Side-chain changes in a nanobody against the KH-like domain of Der

The target was the KH-like domain of the GTPase Der from Roseobacter denitrificans.

Target sequence: RRVTTAQLNRWLAGMLEAHPPPAPQGKRIKLRYMTQAKTRPPGFVVMCSHPDKVPDSYNRYLVNGLRLDFDMPGTPIRLWMRGQNDA

Starting nanobody, numbered sequentially along the chain: DVQLVESGGGLVQPGGSLRLSCAASGFTISGYVMGWFRQAPGKEREFIGAISASGGSTYYAVSEKGRFTISRDNSKNTLYLQMNSLRPEDTAVYYCAAKEIGSGSPLLESFYKYWGQGTLVTVSS

Co-folded model of the target and the binder:
């Protein structure tokens, strides 16, 4: 299943408004941008400020939302957090 | 023109079962994530669960775990909630609601666009 980048980012904005990511040790985690990298199985990349600090529970929150909003029942969904300035 | 109408509520003994229906008019539920919420007396409205537009994915709040089943029949424009093993703490007004696909978290009532007026479920011996 393919989801457009525009759809994903509108959806992501709503998920962030509902439950912002935590701020461990005072460091704010920003989820900046999302895209679908793969379709079989569906795989998504989220560009964020601190990819190593996003808790597993927040990853599950996003995956559950993808399953509900984009009709991906029983499909393995892969979600990766990446920093924008890895160089 | 848009309306969601819940039905099937009533008085039931502990351990009993009820099936709630939510009939939509003025719009087609096939484009919407559908959710069930409830509000017990003196408490805030809480999320029960949601079902994807096709019906292929469901998500349930941990508190109801395993007792409730959400289904939908898009050809009849109707959402259902099967409630089993009912307990007195399930006494509440039950609401159905519709959320546009991709409009935010399906777990939060603030993202749901259309709401029913609710149906009362009383669980008492």
């Amino acid at each position: 299943r393919r989801v457009t980048t525009a759809q994903l980012n509108r959806w992501l904005a709503g998920m962030l408004e509902a439950h912002p990511p935590p701020a461990p040790q005072g460091k704010r985690i920003k989820l900046r941008y999302m895209t679908q990298a793969k379709t079989r199985p569906p795989g998504f990349v989220v560009m964020c400020s601190h990819p190593d600090k996003v808790p597993d529970s927040y990853n599950r929150y996003l995956v559950n939302g993808l399953r509900l909003d984009f009709d991906m029942p029983g499909t393995p969904i892969r979600l990766w957090m990446r920093g924008q300035n890895d160089a | 023109d848009v309306q969601l109408v819940e039905s099937g509520g009533g008085l039931v003994q502990p351990g009993g079962s009820l099936r709630l229906s939510c009939a939509a008019s003025g719009f087609t539920i096939s484009g919407y994530v559908m959710g069930w919420f409830r509000q017990a007396p003196g408490k805030e409205r809480e999320f029960i669960g949601a079902i994807s537009a096709s019906g292929g994915s469901t998500y349930y709040a941990v508190s109801e775990k395993g007792r409730f089943t959400i289904s939908r029949d898009n050809s009849k424009n109707t959402l259902y909630l099967q409630m089993n093993s009912l307990r007195p703490e399930d006494t509440a007004v039950y609401y159905c609601a519709a959320k546009e696909i991709g409009s935010g978290s399906p777990l939060l009532e603030s993202f749901y666009k259309y709401w029913g007026q609710g149906t009362l479920v009383t669980v008492s011996s």

All structures and binding outcomes here were predicted by computer, and none was measured in an experiment.

Variant 1. With V33H, G104F and F111I, the nanobody was predicted to bind more weakly than the starting design, which remained the template. V33 in CDR1 had rested against target L68 and D69, and F111 in CDR3 against target G14 and E17. The variant could not be placed reliably, so crowding by the new ring at 104 was only one possible cause.

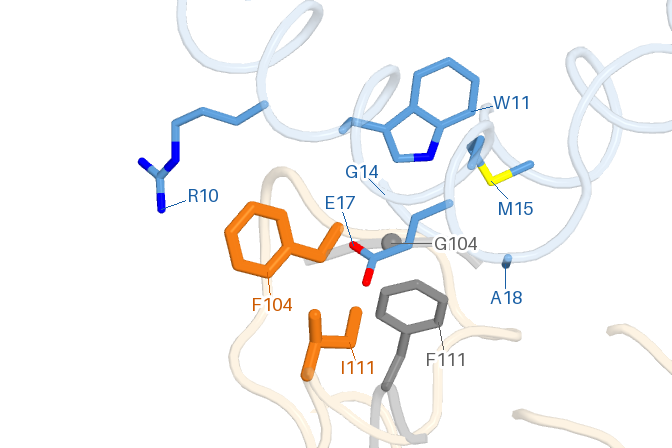
G104F and F111I beside target W11, G14 and E17, with old side chains in gray, new ones in orange and target residues in blue. In every panel, a dashed line is a polar contact in that particular model; some don't hold up in repeat predictions, and the text doesn't count them.

Variant 2. G55E, Y59E and G104N made binding less likely, by the model. Y59 in CDR2 had leaned on target N64, and no dependable arrangement emerged after the changes. Two added carboxylates may have been a poor match for a site containing the acidic target residues D69 and D71.

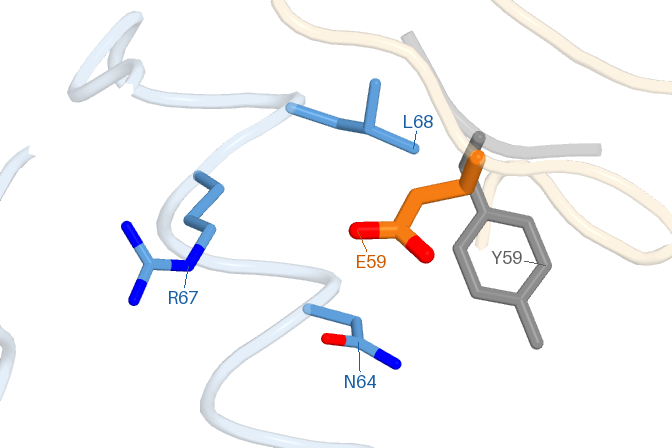
Y59E with target N64, R67 and L68.

Variant 3. After A50Y, A53L and F111L, the modelled interface deteriorated. The two CDR2 alanines had sat close to the target, A50 against its L68 and A53 grazing its D71. Larger side chains may have lacked room, although their placement was uncertain.

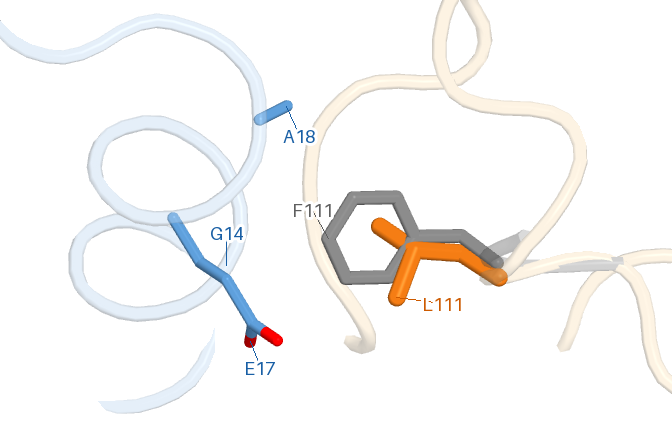
F111L laid onto the template's pose, near target G14, E17 and A18.

Variant 4. Combining G55M, Y59F and L108E weakened predicted binding and left the binding geometry unclear. L108 in CDR3 had covered target A18, a small nonpolar residue with little to offer a glutamate. Binder position 59 kept its ring and lost only a hydroxyl.

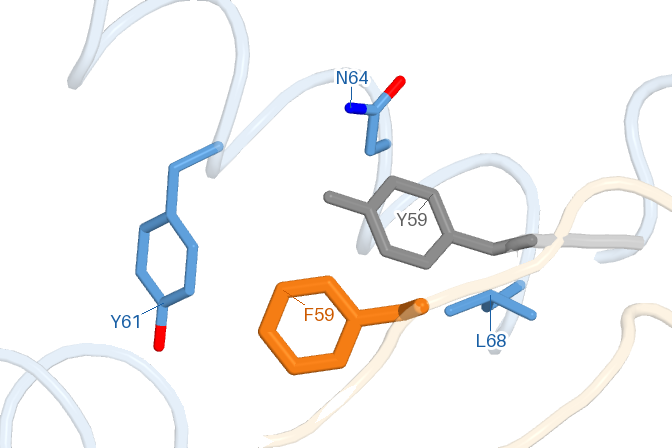
Y59F near target Y61, N64 and L68.

Variant 5. The variant carrying S52V, P106K and F111N was less likely to bind, by the model. Valine could not reproduce the hydrogen bond from S52 in CDR2 to target D71, while lysine put a charge where P106 in CDR3 had met target L68. Either might have hurt, but the new contacts could not be established.

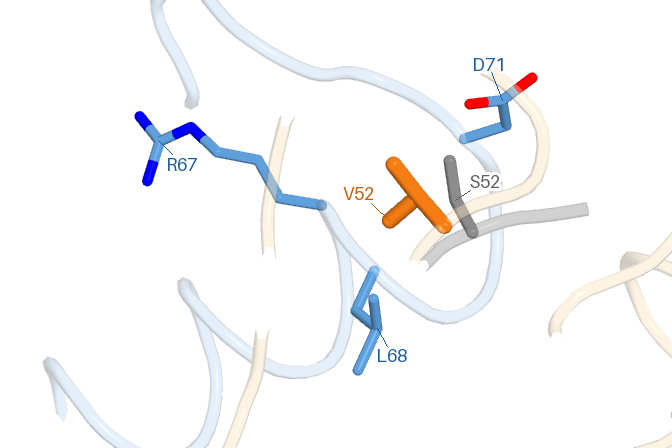
S52V beside target R67, L68 and D71.

Variant 6. With S52F, S54V and Y59F, the nanobody was predicted to bind more weakly, in no well-defined orientation. All three changes removed CDR2 hydroxyls. Since S52 and S54 had both hydrogen-bonded to target D71, that carboxylate may have been left short of polar partners.

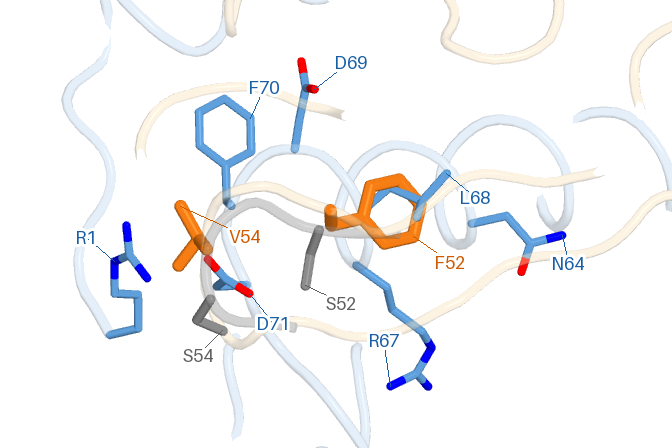
S52F and S54V laid onto the template's pose, near target L68, F70 and D71.

Variant 7. G31S, P106H and E109P improved the modelled interface, and all three entered the template. H106 in CDR3 lay against target L68 as the proline had, while binder positions 31 and 109 made no steady contact before or after. These contacts did not explain the gain, which may have come from altered loop shape.

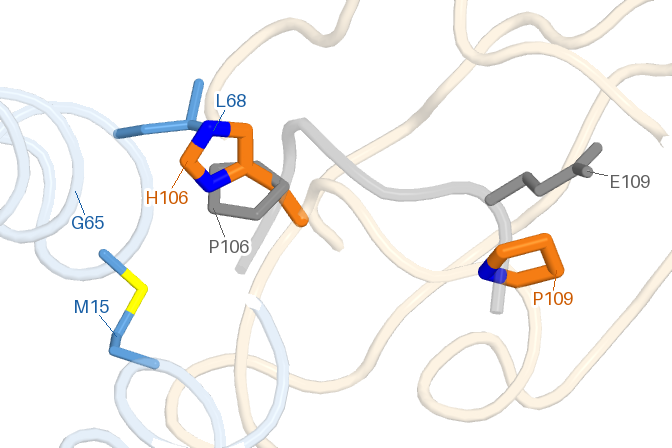
P106H and E109P with target M15, G65 and L68.

Variant 8. Adding I51M, S57K and G104S to the new template weakened predicted binding. S57 in CDR2 had hydrogen-bonded to the backbone of target R67, whereas K57 bonded to target N64. S104 gained a bond to the backbone of target R10, and M51 still only grazed target L68. Other bonds formed as well, but binder S52 lost its bond to target D71, and the additions apparently did not repay the rearrangement.

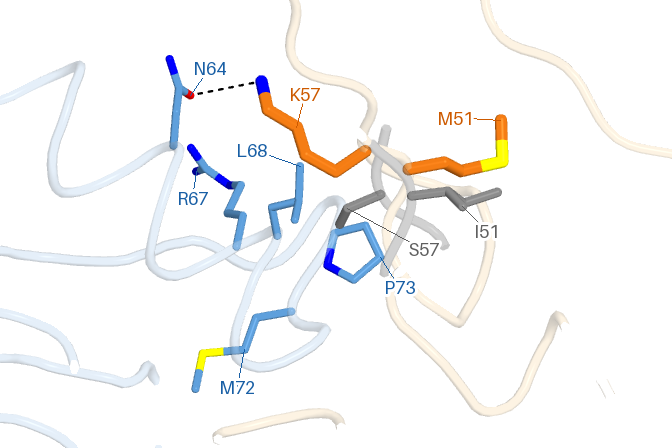
S57K and I51M near target N64, R67 and L68.

Variant 9. K99F, G104S and L108Y made the nanobody far less likely to bind, by the model. K99 in CDR3 had formed a salt bridge with target D69, which phenylalanine could not replace. That loss was a plausible cause, though no trustworthy complex was available to confirm it.

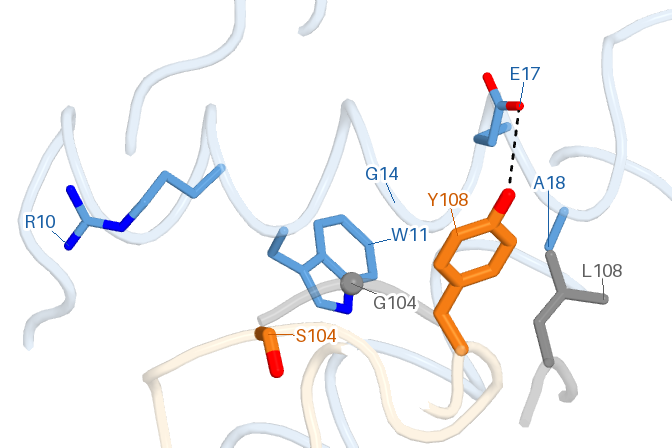
L108Y and G104S with target R10, G14 and A18.

Variant 10. With S52R, G104F and H106M, the modelled interface deteriorated sharply. G104 in CDR3 had skimmed target R10, W11, G14 and D69, where a phenyl ring may not have fitted. Arginine also added considerable bulk where binder S52 had met target L68 and D71. The variant's placement was too uncertain to tell these effects apart.

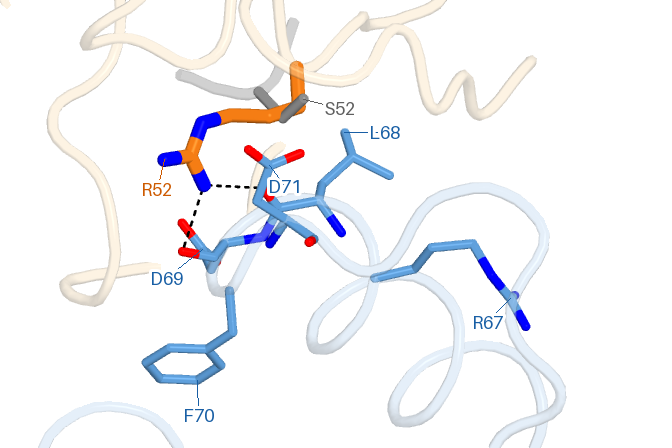
S52R near target L68, D69 and D71.

Variant 11. With S54R, S57V and I101F, the nanobody was predicted to bind much more tightly, and it became the template. In CDR2, R54 replaced serine's hydrogen bonds to target D71 with a salt bridge, despite lying near the like charge of target R1. V57 gave up a hydrogen bond but spread its nonpolar surface over target R67, L68 and P73. In CDR3, I101 had only brushed target D69, whereas F101 rested on target R1 and F70, both suitable partners for an aromatic ring. Binder H106 also gained hydrogen bonds to target D69. Together these gains apparently outweighed the losses, which included the bond from binder S52 to target D71.

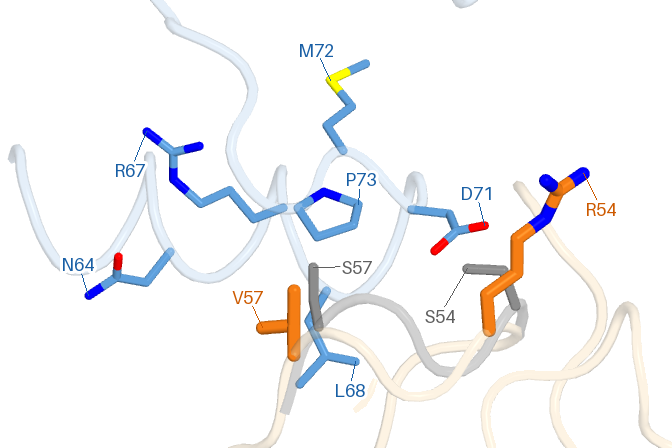
S57V and S54R with target R67, L68, D71 and P73.

Variant 12. A50L, G104N and F111W made binding far less likely than for the updated template, by the model. Each enlarged a binder residue already close to the target: A50 at its L68, G104 near its W11, and F111 at its R10 and G14. Overcrowding was a reasonable guess, but no reliable contacts emerged.

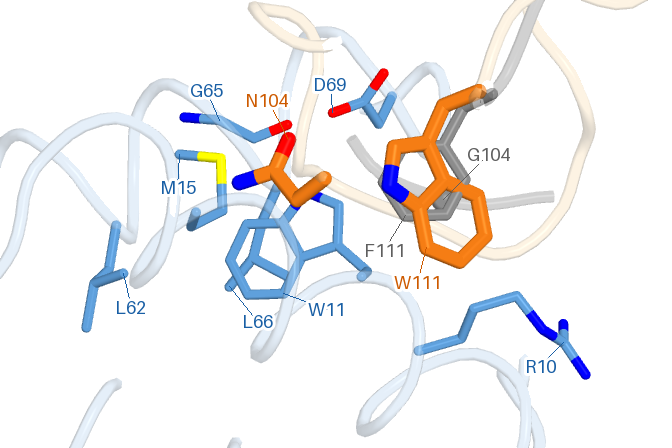
G104N and F111W laid onto the template's pose, near target R10, W11, M15 and D69.

Variant 13. After T58I, S103E and S105I, predicted binding was much weaker and the orientation unresolved. S105 in CDR3 had fitted against G14 and M15 on a target helix, perhaps too closely for a branched isoleucine. Any attraction between the new glutamate and nearby target R10 was apparently not enough to compensate.

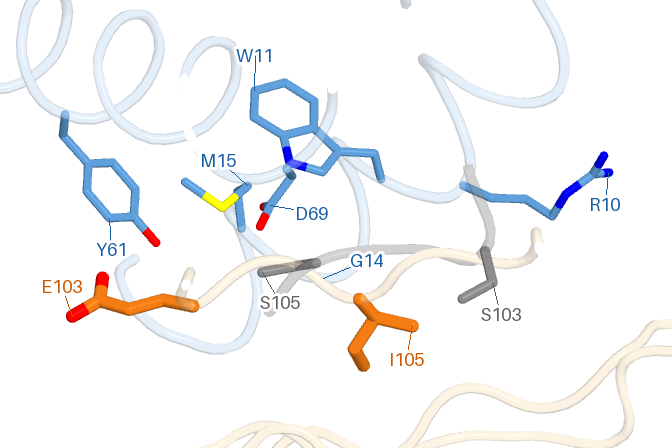
S105I and S103E beside target R10, G14 and M15.

Variant 14. R54S, V57S and H106F left predicted binding about the same, and the template was kept. The restored S54 again hydrogen-bonded to target D71, while S57 rested only on target L68. F106 lost histidine's side-chain bond to target D69 but kept the backbone bond and added contact with target G65. Undoing two changes from variant 11 at little cost hinted that binder F101 mattered most, although F106 might have offset a loss.

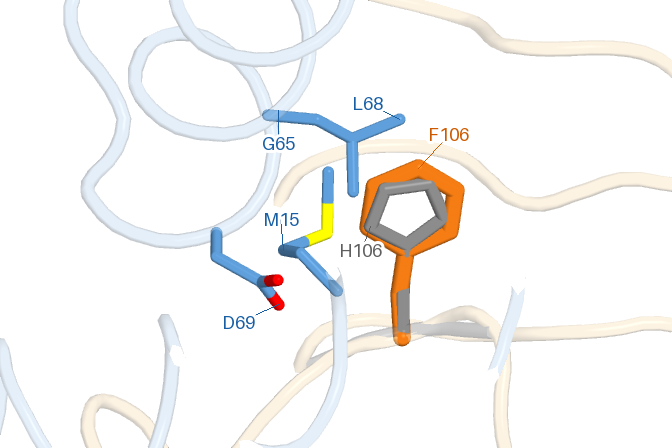
H106F with target M15, G65, L68 and D69.

Variant 15. The combination of S52Q, G56Y and S105G was predicted to bind more weakly. In CDR2, Q52 reached target D71 with a hydrogen bond, and Y56 took over target P73 from binder V57. In CDR3, glycine lost most of serine's contact with target G14 and M15, and the backbone bonds from G102 to target R10 and from H106 to target D69 disappeared. The gains in one loop seemed not to cover the losses in the other.

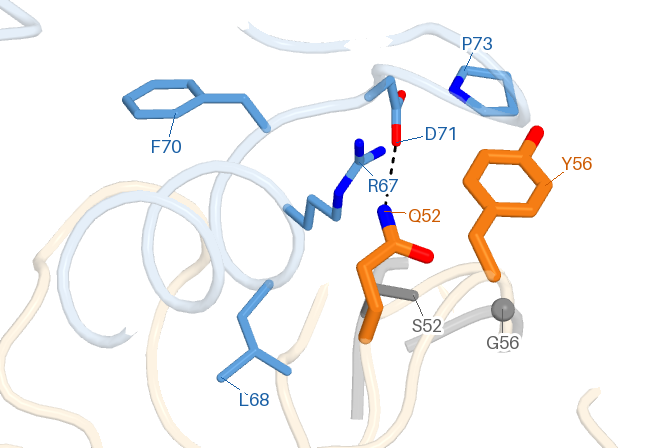
S52Q and G56Y near target L68, D71 and P73.

Variant 16. With I51L, F101R and L108T, the modelled interface deteriorated. Binder R101 formed a salt bridge with target D71 but gave up the ring's contacts with target R1 and F70. The shorter T108 no longer reached target G14, E17 and A18, while L51 remained peripheral. The new charge pair was probably worth less than the two lost patches of packing.

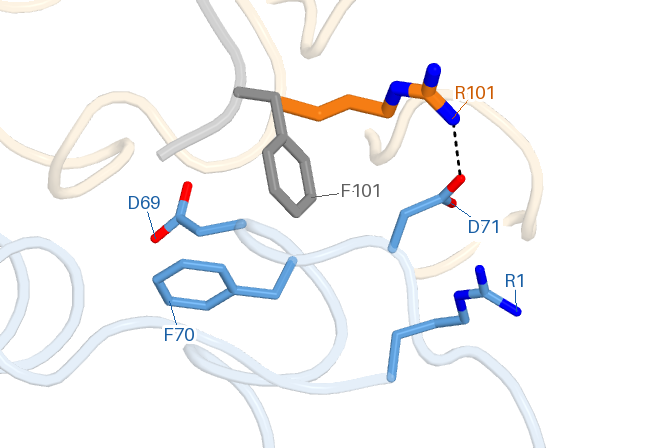
F101R beside target R1, F70 and D71.

Variant 17. K99V, G102A and L108Y left the nanobody far less likely to bind, by the model. It shifted on the target, and neither V99 nor Y108 kept a lasting contact, so the salt bridge to target D69 and the leucine's packing around target A18 were gone. The backbone of A102 bonded to target D69 instead of R10. Variant 9 had also replaced K99 and L108 with a similar outcome, suggesting that one or both anchored CDR3.

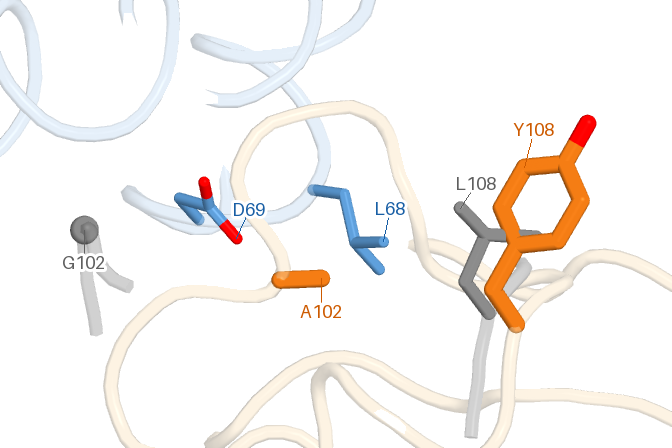
L108Y and G102A with target L68 and D69, the template laid onto the variant's pose.

Variant 18. With V33P, V57S and F101L, the nanobody was predicted to bind much more weakly. Its position shifted, with P33 only skimming target L68 and S57 retaining target R67 but not L68 or P73. L101 met target D69 instead of R1 and F70. Since V57S had been tolerated in variant 14, albeit alongside other changes, the proline or the missing ring was the likelier cause.

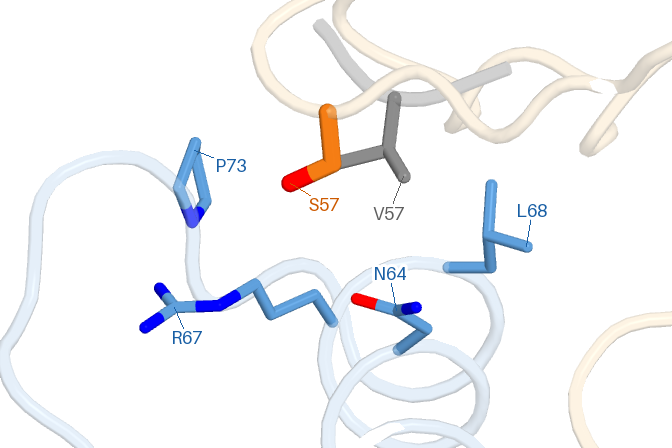
V57S near target R67, L68 and P73.

The best design overall was variant 11, which carried G31S, S54R, S57V, I101F, P106H and E109P. It was predicted to bind much more tightly than the starting nanobody, with moderate confidence in the modelled interface.

Final sequence: DVQLVESGGGLVQPGGSLRLSCAASGFTISSYVMGWFRQAPGKEREFIGAISARGGVTYYAVSEKGRFTISRDNSKNTLYLQMNSLRPEDTAVYYCAAKEFGSGSHLLPSFYKYWGQGTLVTVSS

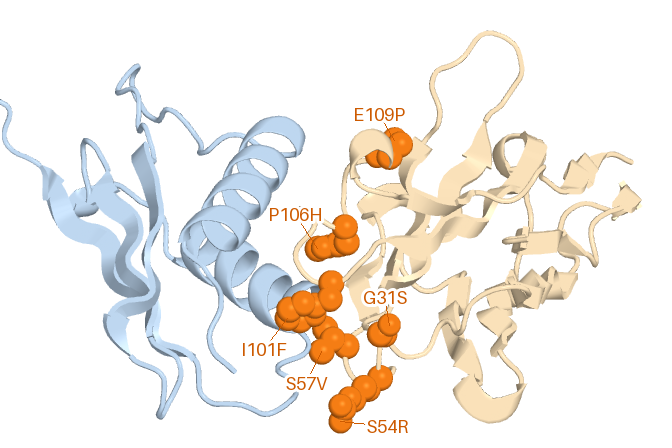
The whole final complex, with the target in pale blue, the nanobody in pale orange and side chains that differ from the start as orange spheres.

For this target, the predictions favored a binder that surrounded target L68 and supplied polar partners to target D69 and D71. Binder V33, A50, S52 and V57 met the leucine with compact side chains, joined at 106 by histidine or, in one comparable variant, phenylalanine. K99 provided a positive charge for target D69, and either arginine or serine at 54 served target D71. The predictions also favored an aromatic ring at 101 against target R1 and F70. Along the target helix from R10 to A18, they favored a backbone bond from G102, a small serine at 105, and nonpolar L107, L108 and F111.

Because changes always came in threes, the lessons for single positions remained inferences. The predictions disfavored every variant that enlarged binder A50, S52 or G104, replaced K99, F101, S105, L108 or F111, or introduced a glutamate. New hydrogen bonds or salt bridges did not rescue variants that gave up CDR3 packing.